# Editing a minibinder against a zeta toxin family protein

The target is a zeta toxin family protein from Bacillota.

Target sequence: MATLSDKRTPSMFVIAGVNGAGKSTLYEVHPELFSNTERINADEVLRQSGGDWRNPNDNFKAMKEVLVEINTLIATKTSFHWETTLSGNFHSLEKLLKKARKEGFEIILFYVRLESAELAYERVLRRVQKGGHGVPKEVVEKRFKRSLSNFKAIKDSGLIDTVYIYDNSTAFQLVAVESKR

Starting binder sequence: MKTDISKEQLAELVELVDNSDDTDYEKQTEAFLKKKGLIATKESVETIANYVYIVDLSGDETLEEAGSVILNELQ

Backbone model:
């Protein structure tokens, strides 16, 4: 009877890529992994609260709620997936990942890359034409460089158990799988 | 009053933390307030540190515009 209780290692799935990279396509490729874990997405939190994405205060409150939820899921050892541009401060990102590992999480990184910041900006512009959020070109370029730098650092940090690298420059394609096991 | 930090000083703190590898945001916030000769309380240090962490983790500098709301909460 005790052997029927769930003793499985909790998983943290980091779904990473700049704005416009196509992170949503990962749900089509890995539906079984993501349908069985809690989804952490700041845009969804904002929508559920009735917030306005143009209002920085509403965006801040949504991000605050995201962080509270992530910390709760880590403390309860509940598997989840988290969407991020991966463009934050590396040490802040590292701190969050180390917290999850301390609680016994396996960490899987899905990185969706584009060949250039120019392509990323073109993708953002298409999204704006369809009613999505705009991002200034210089911000897209800065986030692209920072996201790529953080990806390289986190991949080599020893904190990630498995890395899936996808390229979505022309078509959504898996280009590498790296495991540290 | 829980702190007399200005919006401009708060932005300066965010930039300093973003360029740092130290993740003790409360310690950095308290040190910043002390160095600038500003009023610091437990509540203001904790509130500012949490704000700085969220901005820093997100990588979304537009969240710095929420600083005025944080400062109003600390009056």
């Amino acid at each position: 009877m005790a052997t029927l209780s769930d003793k499985r290692t909790p998983s943290m799935f980091v779904i990473a890529g700049v704005n416009g990279a196509g992170k949503s396509t990962l749900y089509e490729v890995h539906p079984e992994l993501f349908s069985n874990t809690e989804r952490i997405n700041a845009d969804e939190v904002l929508r559920q609260s009735g917030g306005d994405w143009r209002n920085p205060n509403d965006n801040f409150k949504a991000m605050k709620e995201v962080l509270v939820e992530i910390n709760t899921l880590i403390a309860t050892k509940t598997s989840f997936h988290w969407e991020t541009t991966l463009s934050g401060n590396f040490h802040s990102l590292e701190k969050l990942l180390k917290k999850a590992r301390k609680e016994g999480f396996e960490i899987i990184l899905f990185y969706v890359r584009l060949e250039s910041a120019e392509l990323a900006y073109e993708r953002v512009l298409r999204r704006v034409q369809k009613g999505g959020h705009g991002v200034p070109k210089e911000v897209v370029e800065k986030r692209f460089k920072r996201s790529l730098s953080n990806f390289k650092a986190i991949k080599d940090s020893g904190l990630i158990d498995t890395v899936y690298i996808y390229d979505n420059s022309t078509a959504f394609q898996l280009v590498a799988v790296e495991s540290k096991r | 009053m829980k702190t007399d930090i200005s919006k401009e000083q708060l932005a300066e703190l965010v930039e300093l933390v973003d360029n740092s590898d130290d993740t003790d945001y409360e310690k950095q916030t308290e040190a910043f307030l002390k160095k600038k000769g500003l009023i610091a309380t437990k509540e203001s240090v904790e509130t500012i540190a949490n704000y700085v962490y969220i901005v820093d983790l997100s990588g979304d500098e537009t969240l710095e515009e929420a600083g005025s709301v944080i400062l109003n909460e600390l009056q």

Every structure here, like every gain, loss or tie in binding, is computed rather than measured.

## The binder's third helix and its surroundings

Q: What is the expected affinity change for I54Y, with the starting binder as the reference?

A: A large decrease. Binder Ile54, in the third helix, nestles against target Phe60, Met63 and Lys64. With tyrosine, no reliable bound arrangement emerges, suggesting that the bulky ring fits poorly here.

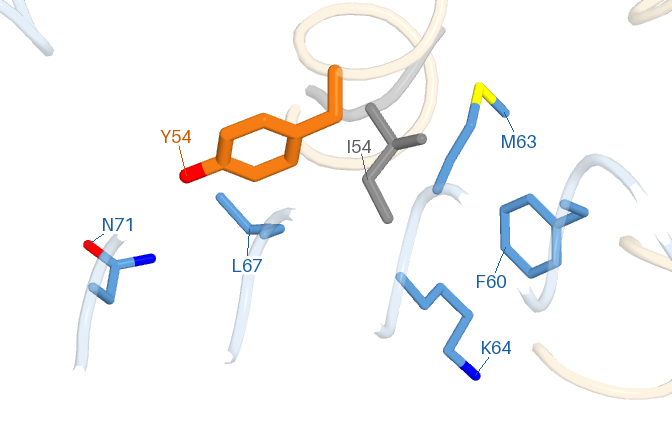
Binder edit I54Y, with the old side chain gray, the new one orange, and target Phe60, Met63, Lys64 and Leu67 blue. In every panel, a dashed line is a polar contact in that particular model; the text goes by what most predictions agree on, which may be fewer bonds.

Q: Is predicted binding lower or higher after Y25L and G59H?

A: Much lower. Binder Tyr25, in the second helix, grazes target Ser92 and Lys95, while binder loop residue Gly59 skims target Ser87, Gly88 and Arg143. This candidate cannot be placed with confidence. The loop may need glycine's small size or flexibility, but either edit could be responsible.

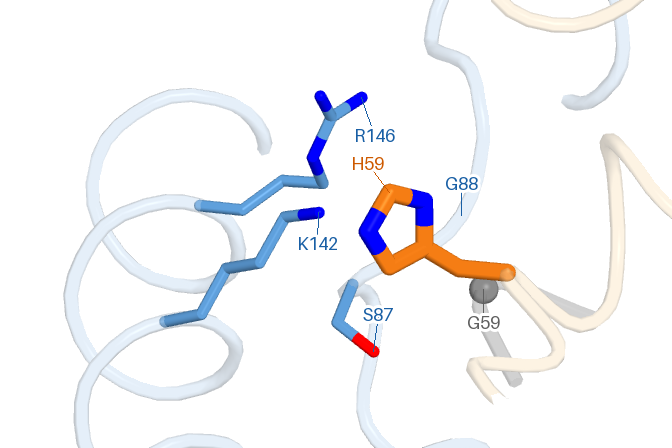
G59H beside target Ser87, Gly88, Lys142 and Arg146.

Q: How does the candidate with D21P and I70M compare with the reference in modelled affinity?

A: It matches closely, and the reference stays. Proline at binder loop position 21 rests against target His91, as aspartate does. In the fourth helix, methionine gives up binder Ile70's contact with target Phe60, with little net effect for the pair of edits.

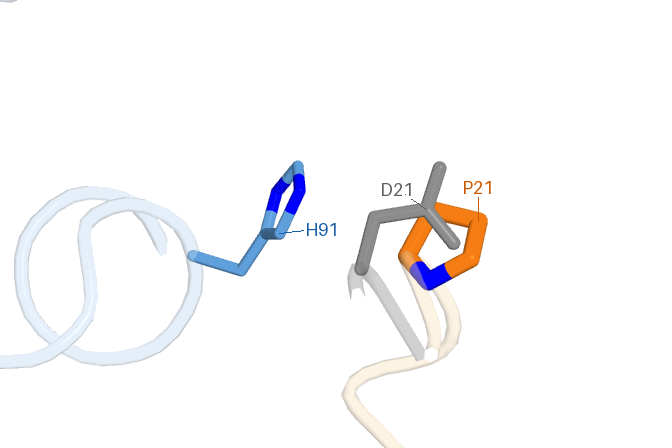
D21P next to target His91.

Q: What affinity change is expected from Y53F with L57D?

A: A large decrease, with no dependable model of the complex. Binder Tyr53 lies against target Leu67 and Ser92, and binder Leu57 sits among target Met63, Ser92, Leu93 and Leu96. Burying a charge in that greasy pocket is the likelier problem, though the loss of tyrosine's hydroxyl may contribute.

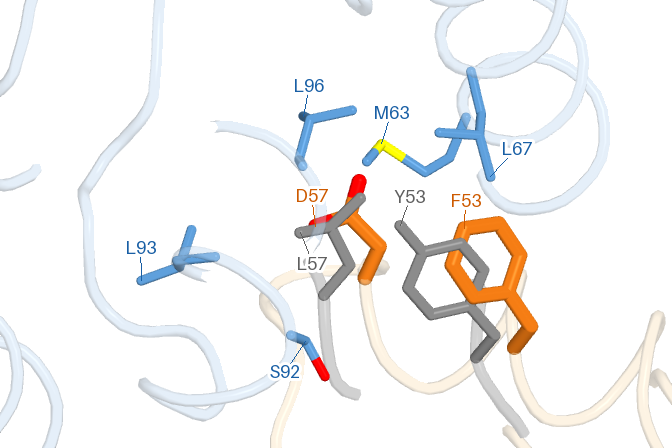
L57D and Y53F, laid onto the reference's pose, with target Met63, Leu67, Ser92, Leu93 and Leu96.

Q: Does S58K lower or raise predicted binding?

A: It lowers it sharply. Binder Ser58 tucks against target Met63, and with lysine the binder's placement becomes uncertain. A long, charged side chain probably lacks room there.

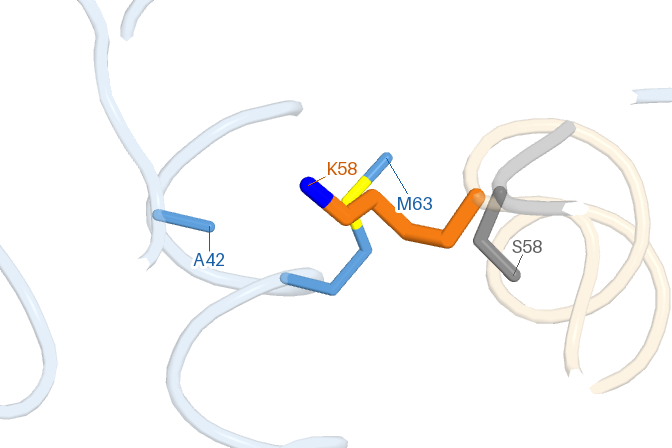
S58K, overlaid on the reference's pose, with target Ala42 and Met63.

Q: How does Y51N compare with the reference in computed affinity?

A: It far outperforms the reference and replaces it. Binder Tyr51 leans on target Phe60; asparagine keeps that contact and hydrogen bonds to target Lys64. Nearby, binder Val55 reaches target Phe60, and binder Tyr53 and Asp56 gain hydrogen bonds to target Ser92 and Asn89, respectively, although binder Thr23 and Leu63 lose contacts. The smaller residue may let the third helix settle more snugly.

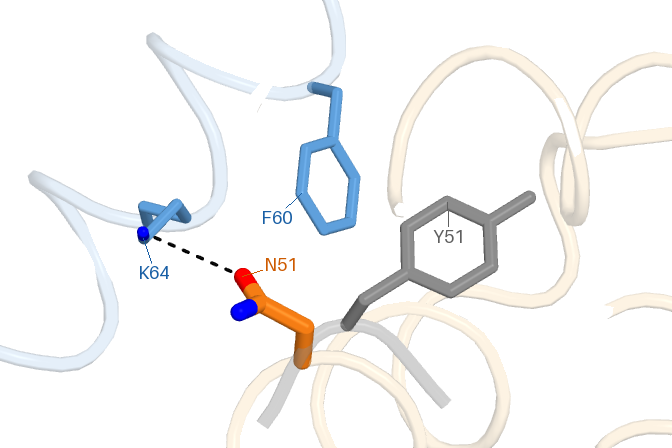
Y51N with target Phe60 and Lys64.

## The third helix, the fourth and the loop between

Q: What is the expected affinity change for I54Y with D60Q?

A: A decrease. Tyrosine at binder position 54 trades target Met63 for Val68. Glutamine in the loop loses binder Asp60's salt bridge and backbone hydrogen bond to target Arg143, and binder Asp18 lets go of target Asn89 and Arg146. Both added bulk and lost charge are plausible causes.

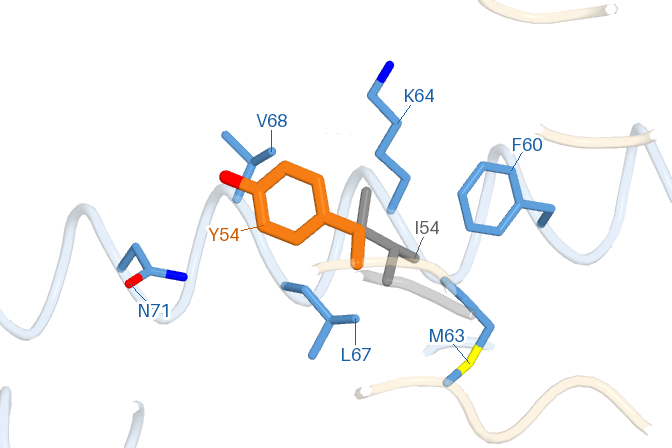
I54Y among target Phe60, Met63, Lys64, Leu67 and Val68.

Q: Is modelled binding lower or higher after E65F and E73Q?

A: Much lower. Both edits lie in the binder's fourth helix, where position 65 touches target Pro56 either way. Binder Glu73 forms salt bridges with target Lys61 and Lys64, which neutral glutamine replaces with a hydrogen bond to Lys64. Lost charge pairing seems the likelier cause, but neither edit is tested alone.

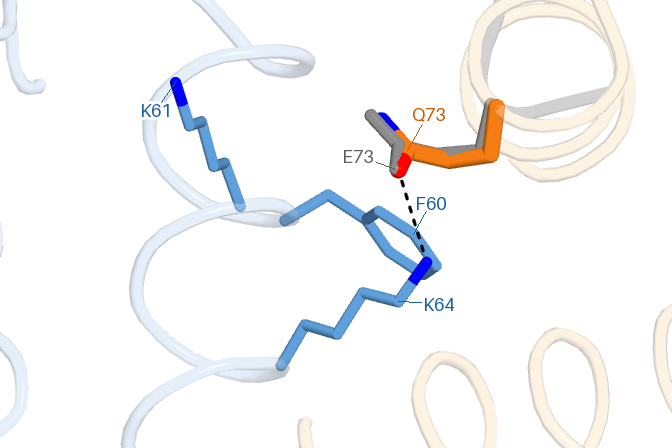
E73Q facing target Phe60, Lys61 and Lys64.

Q: How does the candidate with D56L and E61F compare with the reference in predicted affinity?

A: It does better, and both edits are carried forward. Binder Glu61 only brushes target Phe60, whereas phenylalanine covers target Pro56, Asn59 and Phe60, a patch suited to a nonpolar ring. Binder Leu56 gives up aspartate's side-chain hydrogen bond to target Asn89 but keeps the one between their backbones. Together the edits appear to outweigh other losses, including binder Asn51's bond to target Lys64.

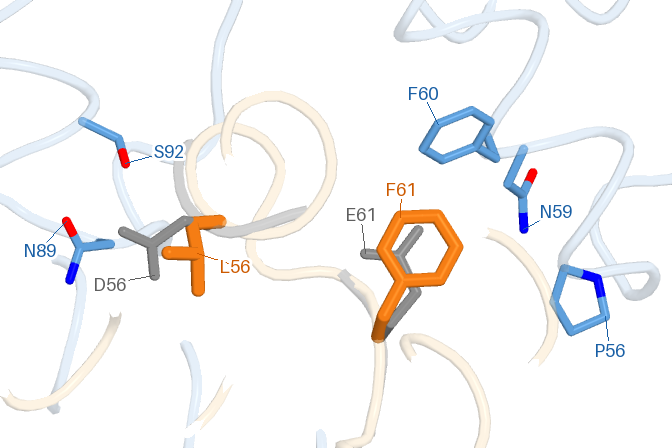
D56L and E61F with target Pro56, Asn59, Phe60, Asn89 and Ser92.

Q: What affinity change is expected from I54V with L56P?

A: A large decrease. Binder Val54 keeps isoleucine's partners and adds target Leu67. Proline retains the backbone bond to target Asn89 but no longer nestles against it, while binder Asp18 loses a hydrogen bond to that residue and binder Tyr53 parts from target Ser92. Proline may distort the third helix, though valine could share the blame.

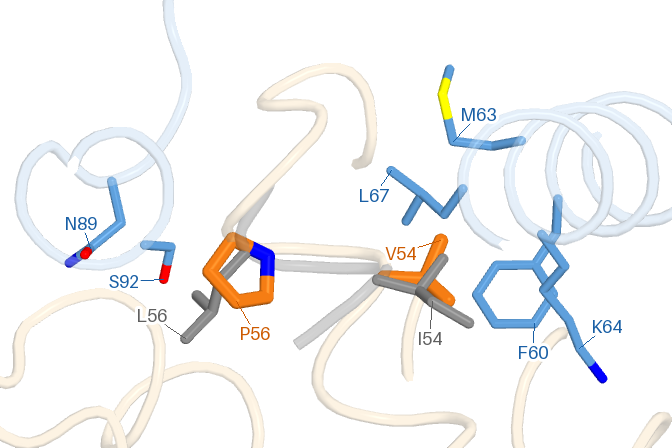
I54V and L56P with target Phe60, Met63, Leu67, Asn89 and Ser92.

## Around target His91, Ser92 and Phe60

Q: Is predicted binding lower or higher after D21S?

A: Neither; it is essentially the same, and the edit is not kept. Serine in this binder loop meets target His91 more fully than aspartate does, but that contact seems to add little.

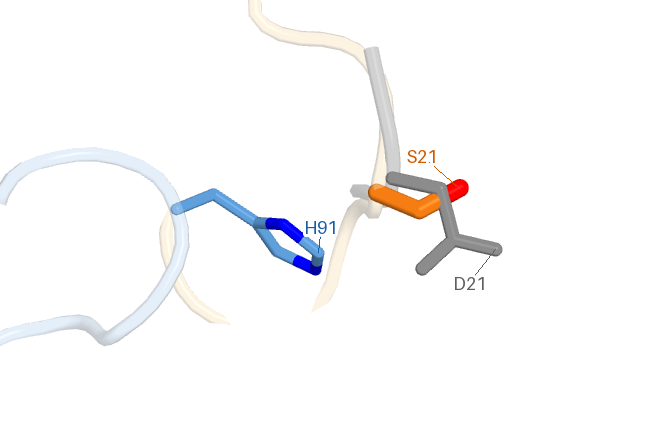
D21S beside target His91.

Q: How does the candidate with Y53F and F61E fare against the reference in computed affinity?

A: It falls short. Without its hydroxyl, binder residue 53 loses a hydrogen bond to the backbone of target Ser92, and its contact with target Lys95 goes too. Glutamate at binder position 61 largely withdraws from target Pro56, Asn59 and Phe60. Either loss could matter.

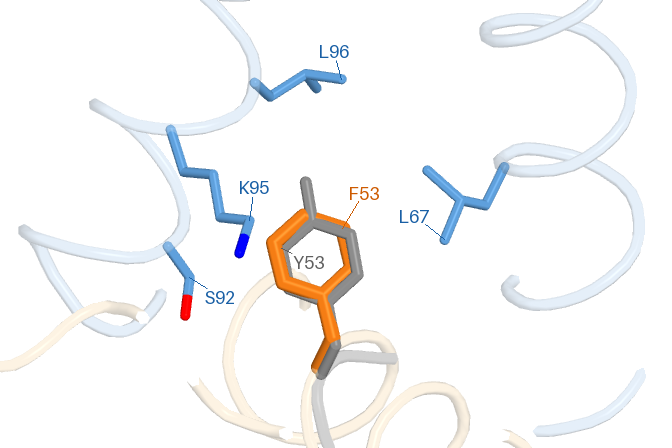
Y53F with target Leu67, Ser92, Lys95 and Leu96.

Q: What is the expected affinity change for L57I with E65L?

A: None to speak of, so the reference stands. Binder Ile57 swaps target Met63 for Leu67 and keeps target Ser92, Leu93 and Leu96, suggesting that the pocket accepts a similar hydrophobic shape. Binder position 65 still touches target Pro56. Binder Tyr53 loses its bond to target Ser92, so that bond may be dispensable.

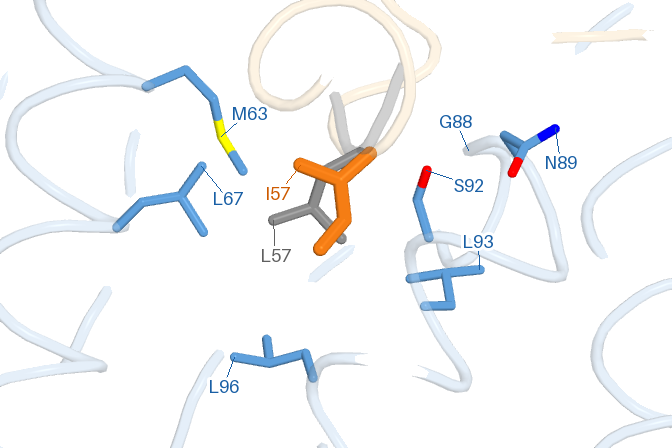
L57I among target Met63, Leu67, Ser92, Leu93 and Leu96.

Q: Do I54L and F61L lower or raise modelled binding?

A: They lower it. Binder Leu54 retains isoleucine's contacts and adds target Leu67, but binder Leu61 makes only glancing contact with target Phe60 and Met63. Binder Leu57 also slips off target Met63. Both candidates that remove binder Phe61 fare worse, which argues for the ring, although each carries another edit.

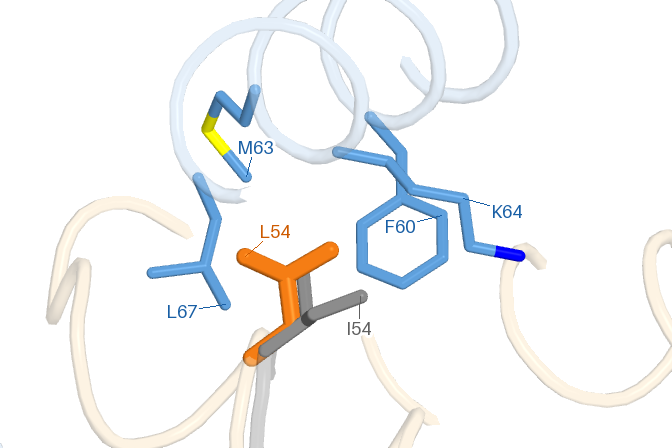
I54L against target Phe60, Met63, Lys64 and Leu67.

Q: How does the candidate with D21S and N51Y compare with the reference in predicted affinity?

A: It comes out ahead and becomes the reference. Binder Ser21 meets target His91, and binder Tyr51 keeps target Phe60 while lying along target Lys64 and hydrogen bonding to it. Binder Thr23 gains contact with target Lys95, and binder Glu73 a salt bridge with target Lys61.

Since D21S alone changes little, tyrosine probably supplies the gain, perhaps with serine's help. Yet removing this same tyrosine greatly improves the starting binder's predicted binding. The preference at position 51 seems to depend on the rest of the binder, which now includes Leu56 and Phe61.

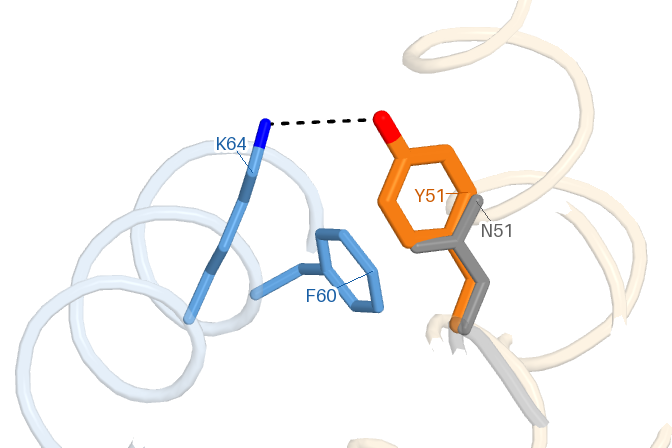
N51Y with target Phe60 and Lys64.

## Target Met63 and the edges of the site

Q: What affinity change is expected from S58A with E65Q?

A: Hardly any, and neither edit is kept. Binder Ala58 touches target Met63 as serine does, consistent with a site that needs a small residue but no hydroxyl. Binder Gln65 stays against target Pro56, where charge seems unimportant.

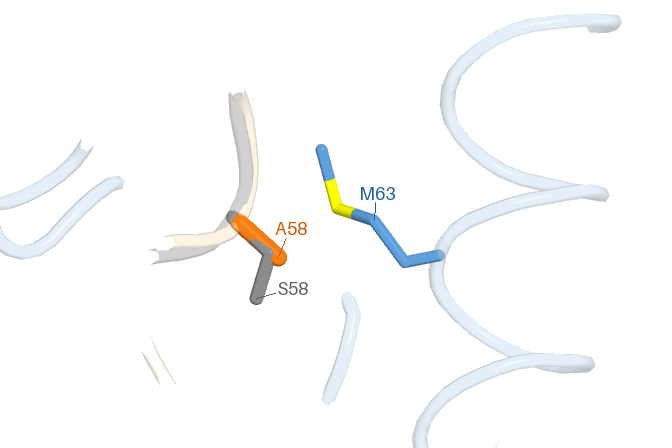
S58A next to target Met63.

Q: Is computed binding lower or higher after D18E?

A: Neither, so aspartate stays. Glutamate in the binder's first helix preserves the salt bridge with target Arg146 and the backbone hydrogen bond to target Asn89. The side-chain bond to Asn89 disappears, while binder Tyr53 gains one to the backbone of target Leu96. Either acid appears to serve.

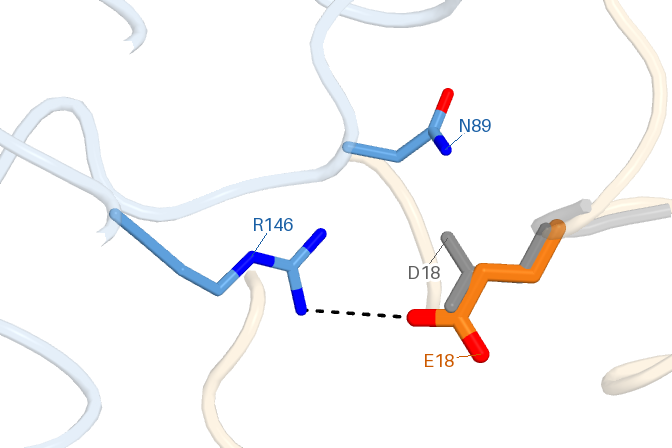
D18E with target Asn89 and Arg146.

Q: How does the candidate with Y51W and V69T compare with the reference in modelled affinity?

A: It falls short. Binder Trp51 still touches target Phe60 but loses tyrosine's contact and hydrogen bond with target Lys64. Binder Thr69 keeps target Pro56, Asn57 and Phe60, though it brings a hydroxyl to a partly nonpolar surface. Binder Thr23 also releases target Lys95, and binder Glu73 loses its salt bridge with target Lys61. The two edits' effects cannot be separated.

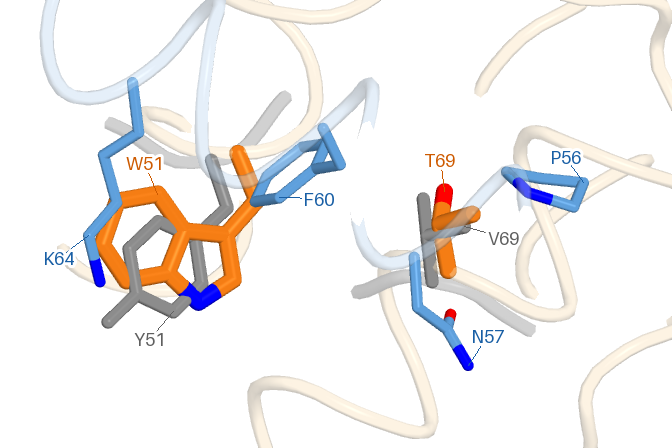
V69T and Y51W with target Pro56, Asn57, Phe60 and Lys64.

## The whole interface

The best design overall carries D21S, D56L and E61F, with position 51 back at tyrosine. It is predicted to bind far better than the starting binder, and its interface is modelled with confidence.

Final binder sequence: MKTDISKEQLAELVELVDNSSDTDYEKQTEAFLKKKGLIATKESVETIANYVYIVLLSGDFTLEEAGSVILNELQ

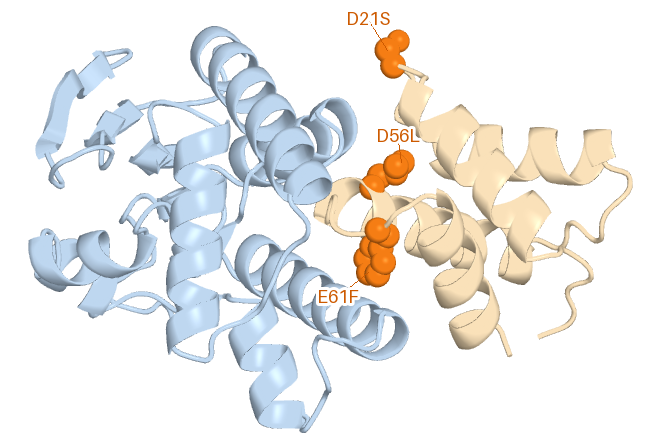
The final complex, with the target pale blue, the binder pale orange and the side chains that differ from the start as orange spheres.

The predictions favor a binder whose third helix lays closely fitting side chains on target Phe60, Met63, Leu67, Leu93 and Leu96. On the binder, that means isoleucine at 54, leucine or isoleucine at 57, and a small serine or alanine at 58, with Tyr53 alongside. They also favor binder Leu56 together with Phe61, the first keeping a backbone bond to target Asn89 and the second covering target Pro56, Asn59 and Phe60. At binder position 51, the preferred residue in each setting is the one that hydrogen bonds to target Lys64, which in the final design is tyrosine.

Around this core, the predictions favor acids at binder positions 18, 60 and 73, facing target Arg146, Arg143 and the Lys61 and Lys64 pair, respectively. Binder positions 21 and 65 accept several side chains. The clearest things to avoid in the binder are tyrosine at 54 and lysine at 58. Paired edits also caution against a charge at 57, proline at 56, losing the ring at 61, neutralizing 60 or 73, and combining Y25L with G59H.